Designing a minibinder for an Aha1-like domain

The binder covers a stretch of the target where a helical face meets several strands and their loops, offering a mix of nonpolar and polar side chains. The target is the Activator of Hsp90 ATPase homologue 1/2-like C-terminal domain-containing protein, possibly just one domain of it, and the binder is a largely helical chain of 85 residues.

Target sequence: MNQKTKIKRNLEDKSITVSREFKAPLELVWRAYTEEEFLNQWWGPSPWRVETKSMDFREGGYWHYAMVGPENQRHWARMNYIKINKHKKFDMEDLFCDETGNIDGKLPTSKGEAIFTKTESGTNVDFKLKYPTQEALNQIIEMGFEQGISQCSDQLEVLLSKLVK

Starting binder: GLSLREKLPLVNNPGAGVFLTILVLQSVYDEIRRAVDAASGEGDGELTPEEARERVQEIIELAREYLPDYFIRDFERYYEELRSR

All structures and binding outcomes here are computed predictions, and none comes from an assay. Each design makes substitutions in the running best, initially the starting binder, and replaces it only if predicted to bind better.

1. In what direction, if any, would Gln26Met/Tyr70Asn move predicted binding? Upward, and this design becomes the running best. In the binder's second helix, Met26 still lies against the target's Trp48 but gives up glutamine's hydrogen bond to it. In the fourth helix, Asn70 replaces a tyrosine that only grazes the target. These contacts do not explain the gain, and neither substitution can claim it alone.

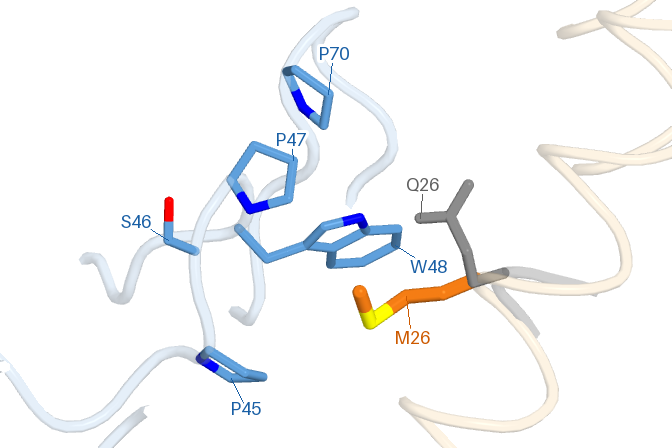
Gln26Met near the target's Pro47, Trp48 and Pro70, with the old side chain gray, the new one orange and target residues blue. In every panel, a dashed line is a polar contact in that particular model; the discussion ignores those that don't recur across predictions.

2. Is Gly17Ser/Phe19Tyr/Leu23Gln/Phe71Asp predicted to bind better or worse than the running best? Far worse. The binder's Phe19, in the second helix, nestles among the target's Pro45, Phe145, Gly148, Ile149 and Cys152, whereas Tyr19 finds no stable contact. Asp71 hydrogen-bonds to the target's His75 but loses Phe96 and Leu107, and the binder shifts. Positions 17 and 23 have little contact either way. Adding polar groups at two largely nonpolar sites is a plausible cause.

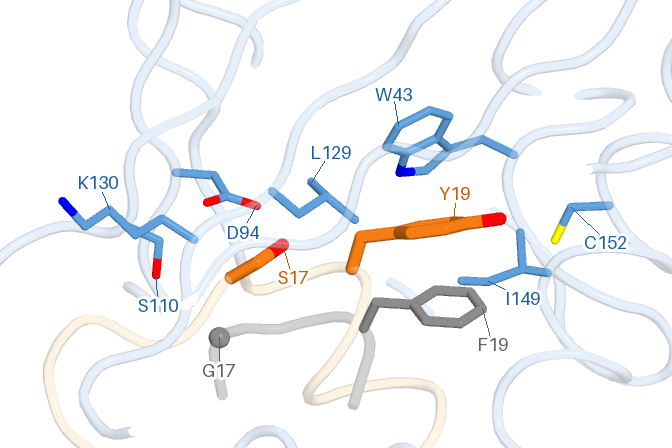
Phe19Tyr and Gly17Ser, with target residues including Asp94, Ser110, Ile149 and Cys152.

3. Leu10Asp/Phe19Leu: keep or toss? Toss; modelled binding worsens. Leu10, in the first helix, rests on the target's Gln139 and Met143, while aspartate merely brushes Gln139. Leu19 is nonpolar but smaller than phenylalanine, and holds only the target's Pro45 and Ile149. Either loss of packing could account for the drop.

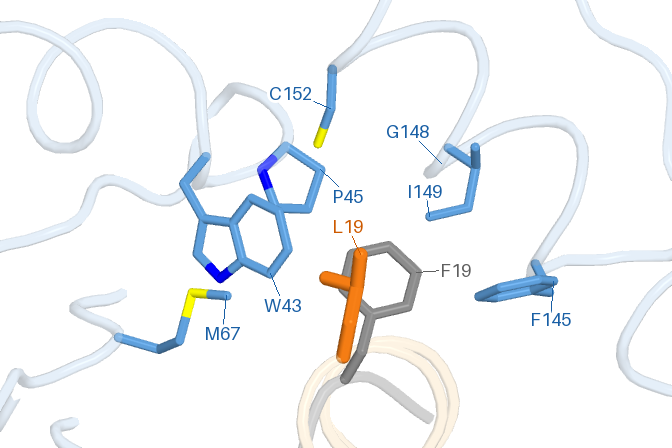
Phe19Leu beside the target's Pro45, Phe145, Ile149 and Cys152.

4. Is Leu23Met/Leu25Val/Met26Gln/Tyr78Phe harmful or helpful? Neither, by prediction, so the running best stands. Along the second helix, Met23 settles against the target's Pro45 and Phe145, Val25 adds Trp48, and Gln26 regains its hydrogen bond to Trp48. Phe78, lacking a hydroxyl, loses the bond to the target's Glu71. Gains and losses may cancel, or each may matter little.

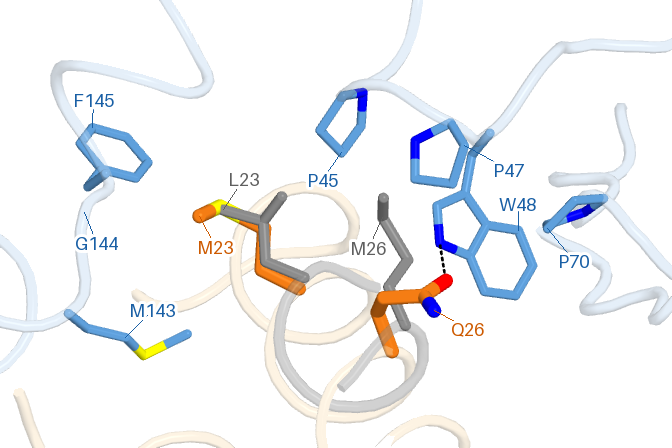
Leu23Met and Met26Gln near the target's Pro45, Trp48 and Phe145.

5. Does Val18Ile/Tyr78Ile improve binding, or is it a liability? It is a predicted liability. Ile18 meets the same target residues as valine, namely Ala77, Asp94, Leu95 and Phe96. Ile78 stays on the target's Glu71 and Gln73 without tyrosine's hydrogen bond, and the binder's Tyr29 and Asp74 lose their packing on the target's His75. The extra carbon at position 18 may crowd a snug site, though the two substitutions cannot be separated.

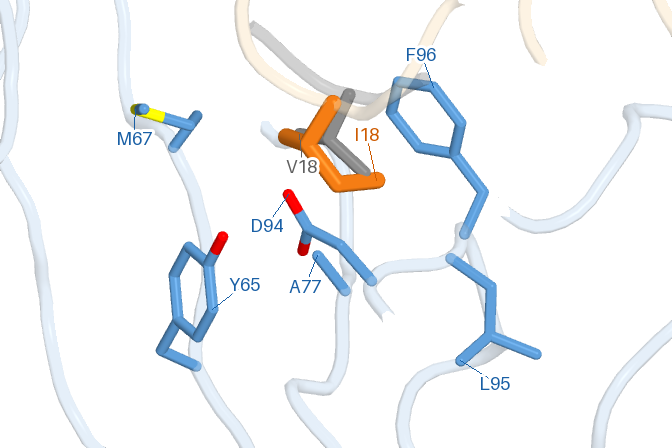
Val18Ile among the target's Ala77, Asp94, Leu95 and Phe96.

6. Suppose Asn13Val/Arg33Lys were introduced: what would happen to binding? Little change is predicted, and the pair is not carried forward. In the loop before the second helix, Val13 keeps asparagine's contact with the target's Ala136 but cannot hydrogen-bond to Gln139. Lys33 loses only a glancing contact with the target's Glu71. Neither lost interaction seems essential.

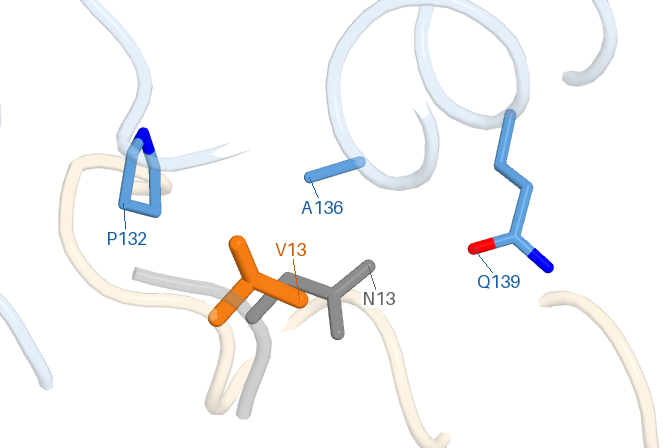
Asn13Val near the target's Pro132, Ala136 and Gln139.

7. Which way, if any, would Ala16Gly/Ile22Asp/Leu67Ala/Pro68Thr move predicted binding? Steeply downward, and the binder can no longer be placed reliably. In the running best, Ile22 sits against the target's Trp48, Met67 and Phe96, where burying a charge should be costly. The binder's loop residues Leu67 and Pro68 cover the target's Leu107, while Ala16 makes only light contact. Aspartate is the natural suspect, but reshaping the loops could contribute too.

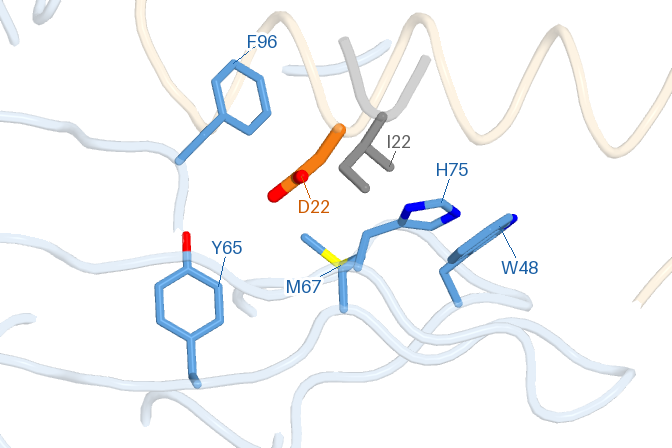
Ile22Asp with the target's Trp48, Met67, His75 and Phe96.

8. Before ordering Pro14Trp/Arg85Asn, should you expect better or worse binding than the running best? Worse; predicted binding drops. Trp14 keeps proline's contact with the target's Pro132 and adds Tyr131 and Ile140, but the binder's Asn13 leaves the target's Ala136. Asn85, at the end of the chain, forfeits a salt bridge to the target's Glu71. That loss, or the loss of proline's rigidity in the loop, may outweigh the added packing.

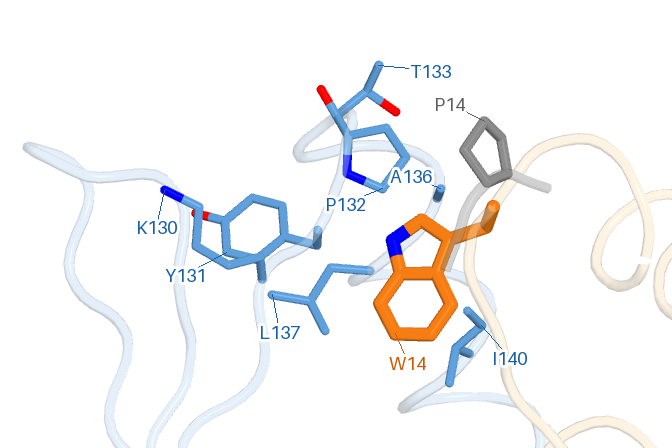
Pro14Trp near the target's Tyr131, Pro132 and Ile140.

9. Pro14Val/Phe19Met: keep or toss? Toss; computed binding weakens. Val14 touches the target's Pro132 and Ala136, and again the binder's Asn13 loses Ala136. Met19 keeps the target's Pro45 and Cys152 but trades Phe145, Gly148 and Ile149 for Trp43 and Met67. A flexible chain may fill this pocket less well than a flat ring, although proline's removal could also be responsible.

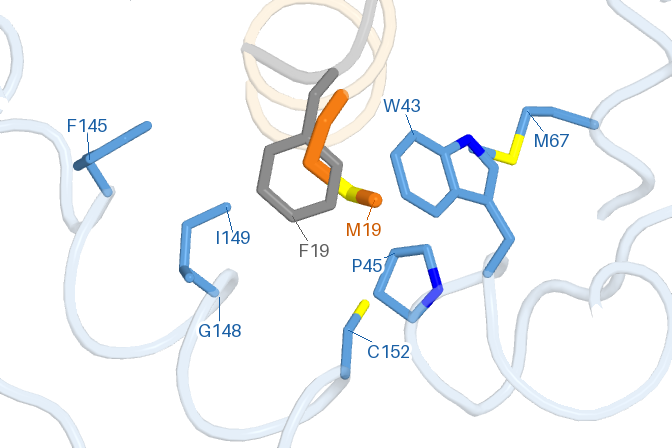
Phe19Met among the target's Trp43, Pro45, Met67, Phe145 and Cys152.

10. Is Gly17Asn/Met26Gln/Asp74Val/Glu81Arg harmful or helpful? Helpful, the prediction says, and all four enter the running best. In the fourth helix, Val74 adds the target's Gln73 to its contact with His75, and Arg81 hydrogen-bonds to the backbone of the target's Glu71, while Tyr78 loses its bond to that residue. Gln26 bonds to the target's Trp48 again, and Asn17 only skims the surface. Removing negative charge near that glutamate may help, but no substitution is isolated.

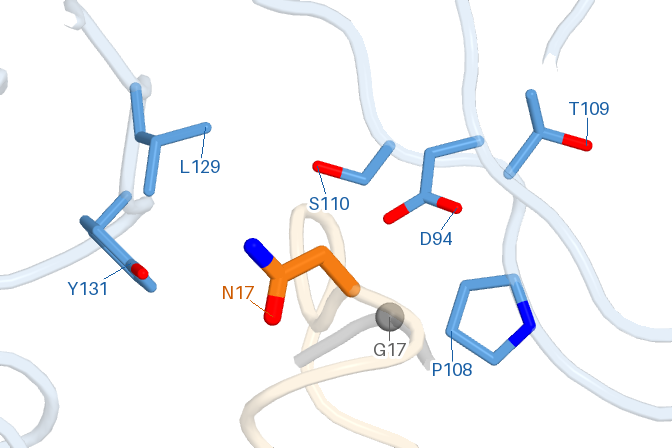
Gly17Asn near the target's Asp94, Ser110, Leu129 and Tyr131.

11. Does Val11Asn/Asn12Asp improve binding, or is it a liability? A liability, as modelled. The original residues, which end the first helix, only brush the target's Leu107 and Pro108, and their replacements make no lasting contact. Yet the binder shifts, pulling its Lys7 off the target's Met143 and its Val18 off Ala77 and Asp94. These peripheral positions may help set the shape of the loop that follows.

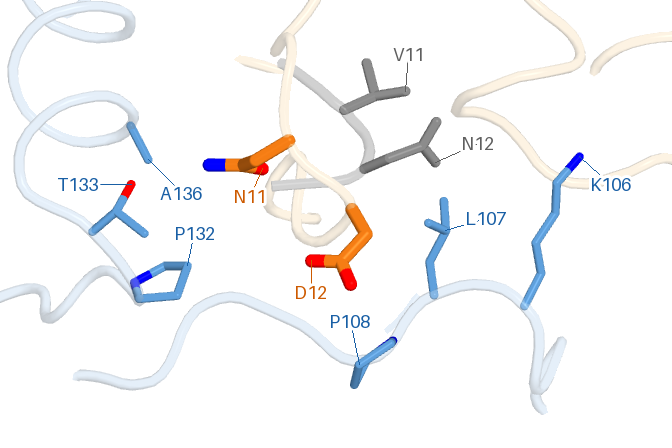
Asn12Asp and Val11Asn near the target's Lys106, Leu107 and Pro108.

12. Suppose Phe19Leu/Tyr29Phe/Tyr78Phe/Arg85Ser were introduced: what would happen? Binding is expected to weaken. Leu19 again covers less of its pocket, missing the target's Gly148 and Cys152. Phe29 stays on the target's Trp48 and Gln73 but lacks the hydroxyl that bonds to His75. Phe78 keeps tyrosine's contacts, and Ser85 loses only a faint one, so positions 19 and 29 are the likelier causes.

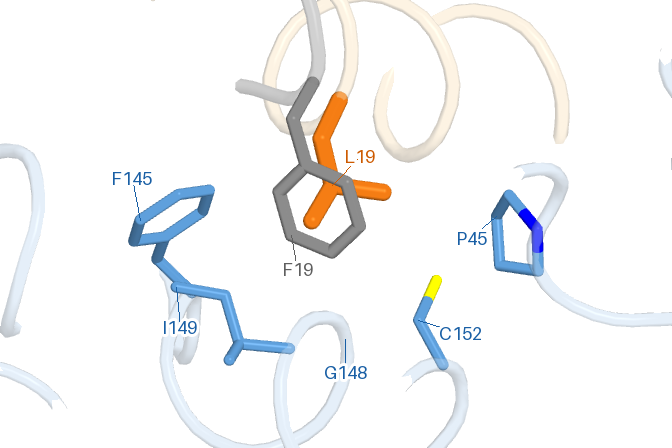
Phe19Leu with the target's Pro45, Phe145, Gly148, Ile149 and Cys152.

13. In what direction, if any, would Val18His/Val74Phe/Tyr78Trp/Arg85Gly move predicted binding? Far downward. His18 hydrogen-bonds to the target's Trp43 and Asp94 but abandons valine's packing on Ala77, Leu95 and Phe96, and the binder's Ile22 also loses Phe96. The bulkier Phe74 and Trp78 both leave the target's Gln73, while Gly85 makes no stable contact. The new hydrogen bonds seem poor compensation for a disturbed nonpolar core.

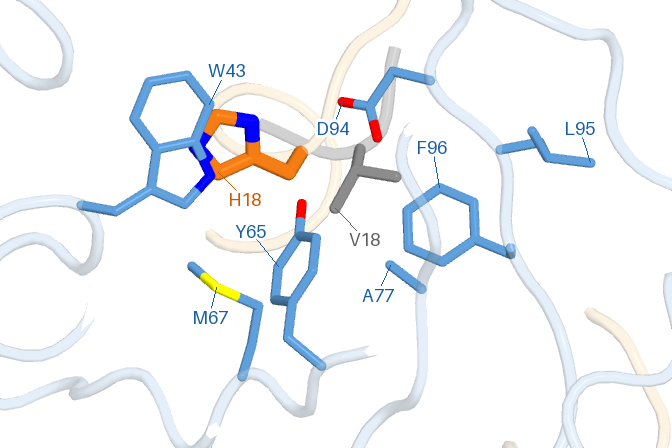
Val18His among the target's Trp43, Met67, Asp94 and Phe96.

14. Would an order of Ile22Trp/Val24Phe bring a better or worse binder than the running best? Much worse, by prediction. Trp22 keeps the target's Trp48 and Met67 but exchanges Phe96 for Pro45, while Phe24 touches Met143 just as valine does. Nearby, the binder's Val18 loses the target's Met67, and its Phe19 loses Phe145. The large rings probably keep the second helix from seating closely.

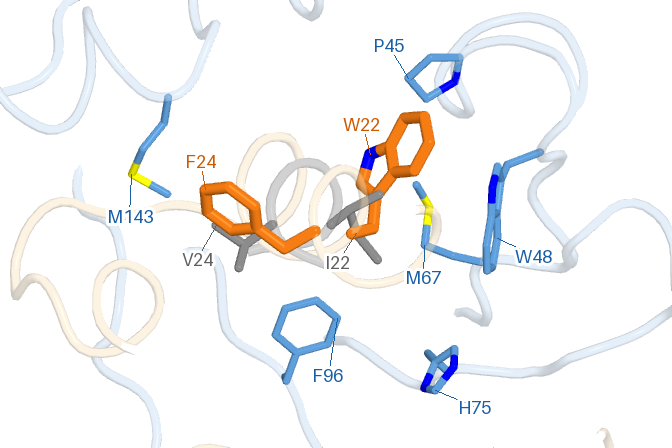
Ile22Trp and Val24Phe near the target's Trp48, Met67, Phe96 and Met143.

15. Gly1Tyr/Phe19Met/Gln26Val/Tyr78His: keep or toss? Toss; predicted binding falls. Met19 now holds only the target's Pro45 and Phe145. Val26 touches the target's Trp48 without a hydrogen bond, His78 gains one to Glu71, and Tyr1 grazes Glu142 as glycine does. An underfilled pocket at position 19 fits the earlier leucine and methionine designs, though it remains an inference.

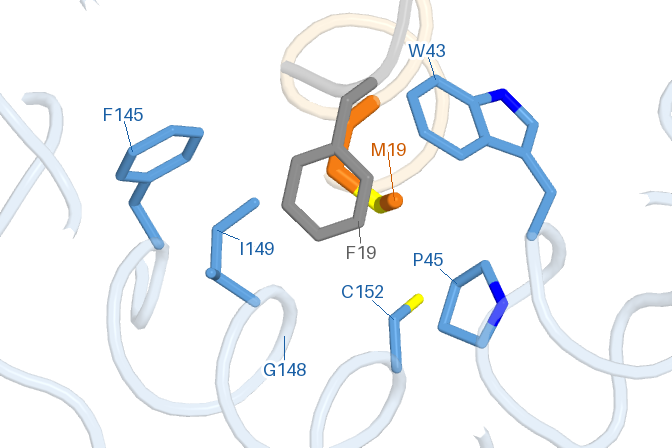
Phe19Met beside the target's Pro45, Phe145, Ile149 and Cys152.

16. Is Asn13Leu/Tyr78Val harmful or helpful? Helpful, in the model, and it becomes the running best. Asn13 touches the target's Pro132, whereas leucine lies on the nonpolar helical residues Ala136 and Ile140. The shorter valine tried earlier reached only Ala136. Val78 keeps tyrosine's contacts with the target's Glu71 and Gln73. Leucine's reach is an appealing explanation, but the credit belongs to the pair.

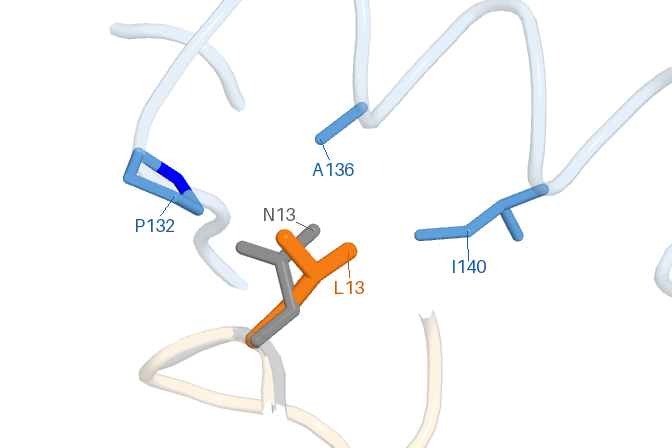
Asn13Leu near the target's Pro132, Ala136 and Ile140.

17. Does Phe19Arg/Val24Ser improve binding, or is it a liability? A severe predicted liability, leaving no trustworthy placement of the binder. Arginine brings a charge to the position that fills the nonpolar pocket around the target's Phe145 and Ile149. Serine replaces the valine resting on the target's Met143. Both plausibly undermine the second helix's hydrophobic packing.

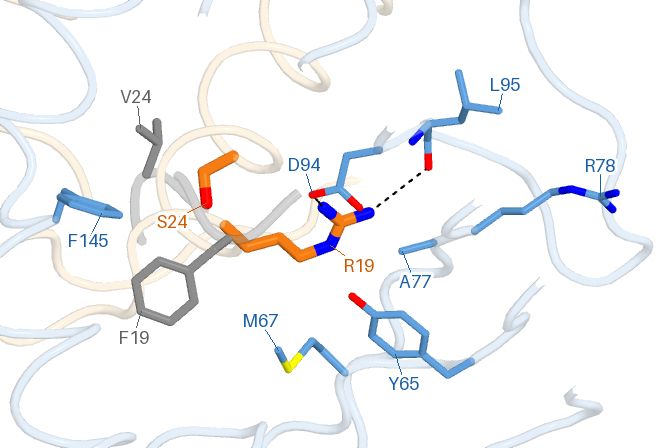
Phe19Arg and Val24Ser, with target residues including Met67, Asp94 and Phe145.

18. Suppose Gly15Gln/Arg85Lys were introduced: what would happen? Predicted binding hardly changes, so the running best stays. Gln15 keeps glycine's backbone hydrogen bond to the target's Ser110, adds a bond to the backbone of Lys111, and lies against Lys130 and Tyr131. Lys85 forms a salt bridge with the target's Glu71. The contacts do not explain why these additions bring no gain.

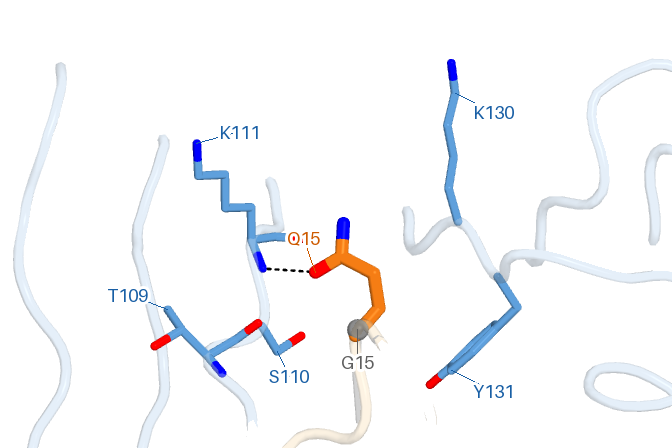
Gly15Gln near the target's Ser110, Lys111, Lys130 and Tyr131.

The overall best is design 16, which is predicted to bind far better than the start, with a confidently modelled interface. It carries Asn13Leu/Gly17Asn/Tyr70Asn/Asp74Val/Tyr78Val/Glu81Arg, and position 26 is back to glutamine.

Final binder: GLSLREKLPLVNLPGANVFLTILVLQSVYDEIRRAVDAASGEGDGELTPEEARERVQEIIELAREYLPDNFIRVFERVYERLRSR

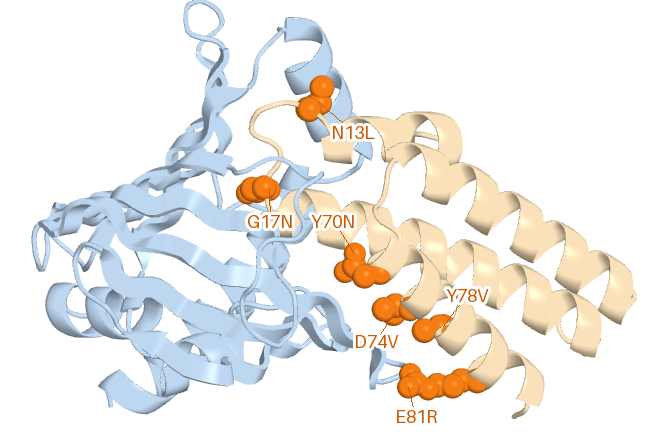
The whole final complex, with the target pale blue, the binder pale orange and side chains that differ from the start as orange spheres.

What does this target want? Since substitutions always came in groups, the lessons for single positions are inferences. The predictions favor a closely fitted nonpolar face on the binder's second helix. That means phenylalanine at 19 for the target's pocket of Pro45, Phe145, Gly148, Ile149 and Cys152, a small valine at 18 against Ala77, Leu95 and Phe96, and isoleucine at 22 against Trp48, Met67 and Phe96. Every design that changes one of these three is predicted to bind worse.

Around that core, the favored binder covers the target's Met143 with Leu10, Leu20 and Val24, its Ala136 and Ile140 with Leu13, and its Leu107 with Leu67, Pro68 and Phe71. At the polar edge, it offers Tyr29 to the target's His75 and Gln26 to Trp48, although methionine also serves at 26. Compact valines at 74 and 78, with arginine at 81, suit the target's Glu71 and Gln73 region.

The predictions argue against polar or charged groups in the core, oversized rings at 22 and 24, and disturbing Val11, Asn12 or Pro14. They give little reward for extra contacts at the rim, and favor preserving the fit of the central helix first.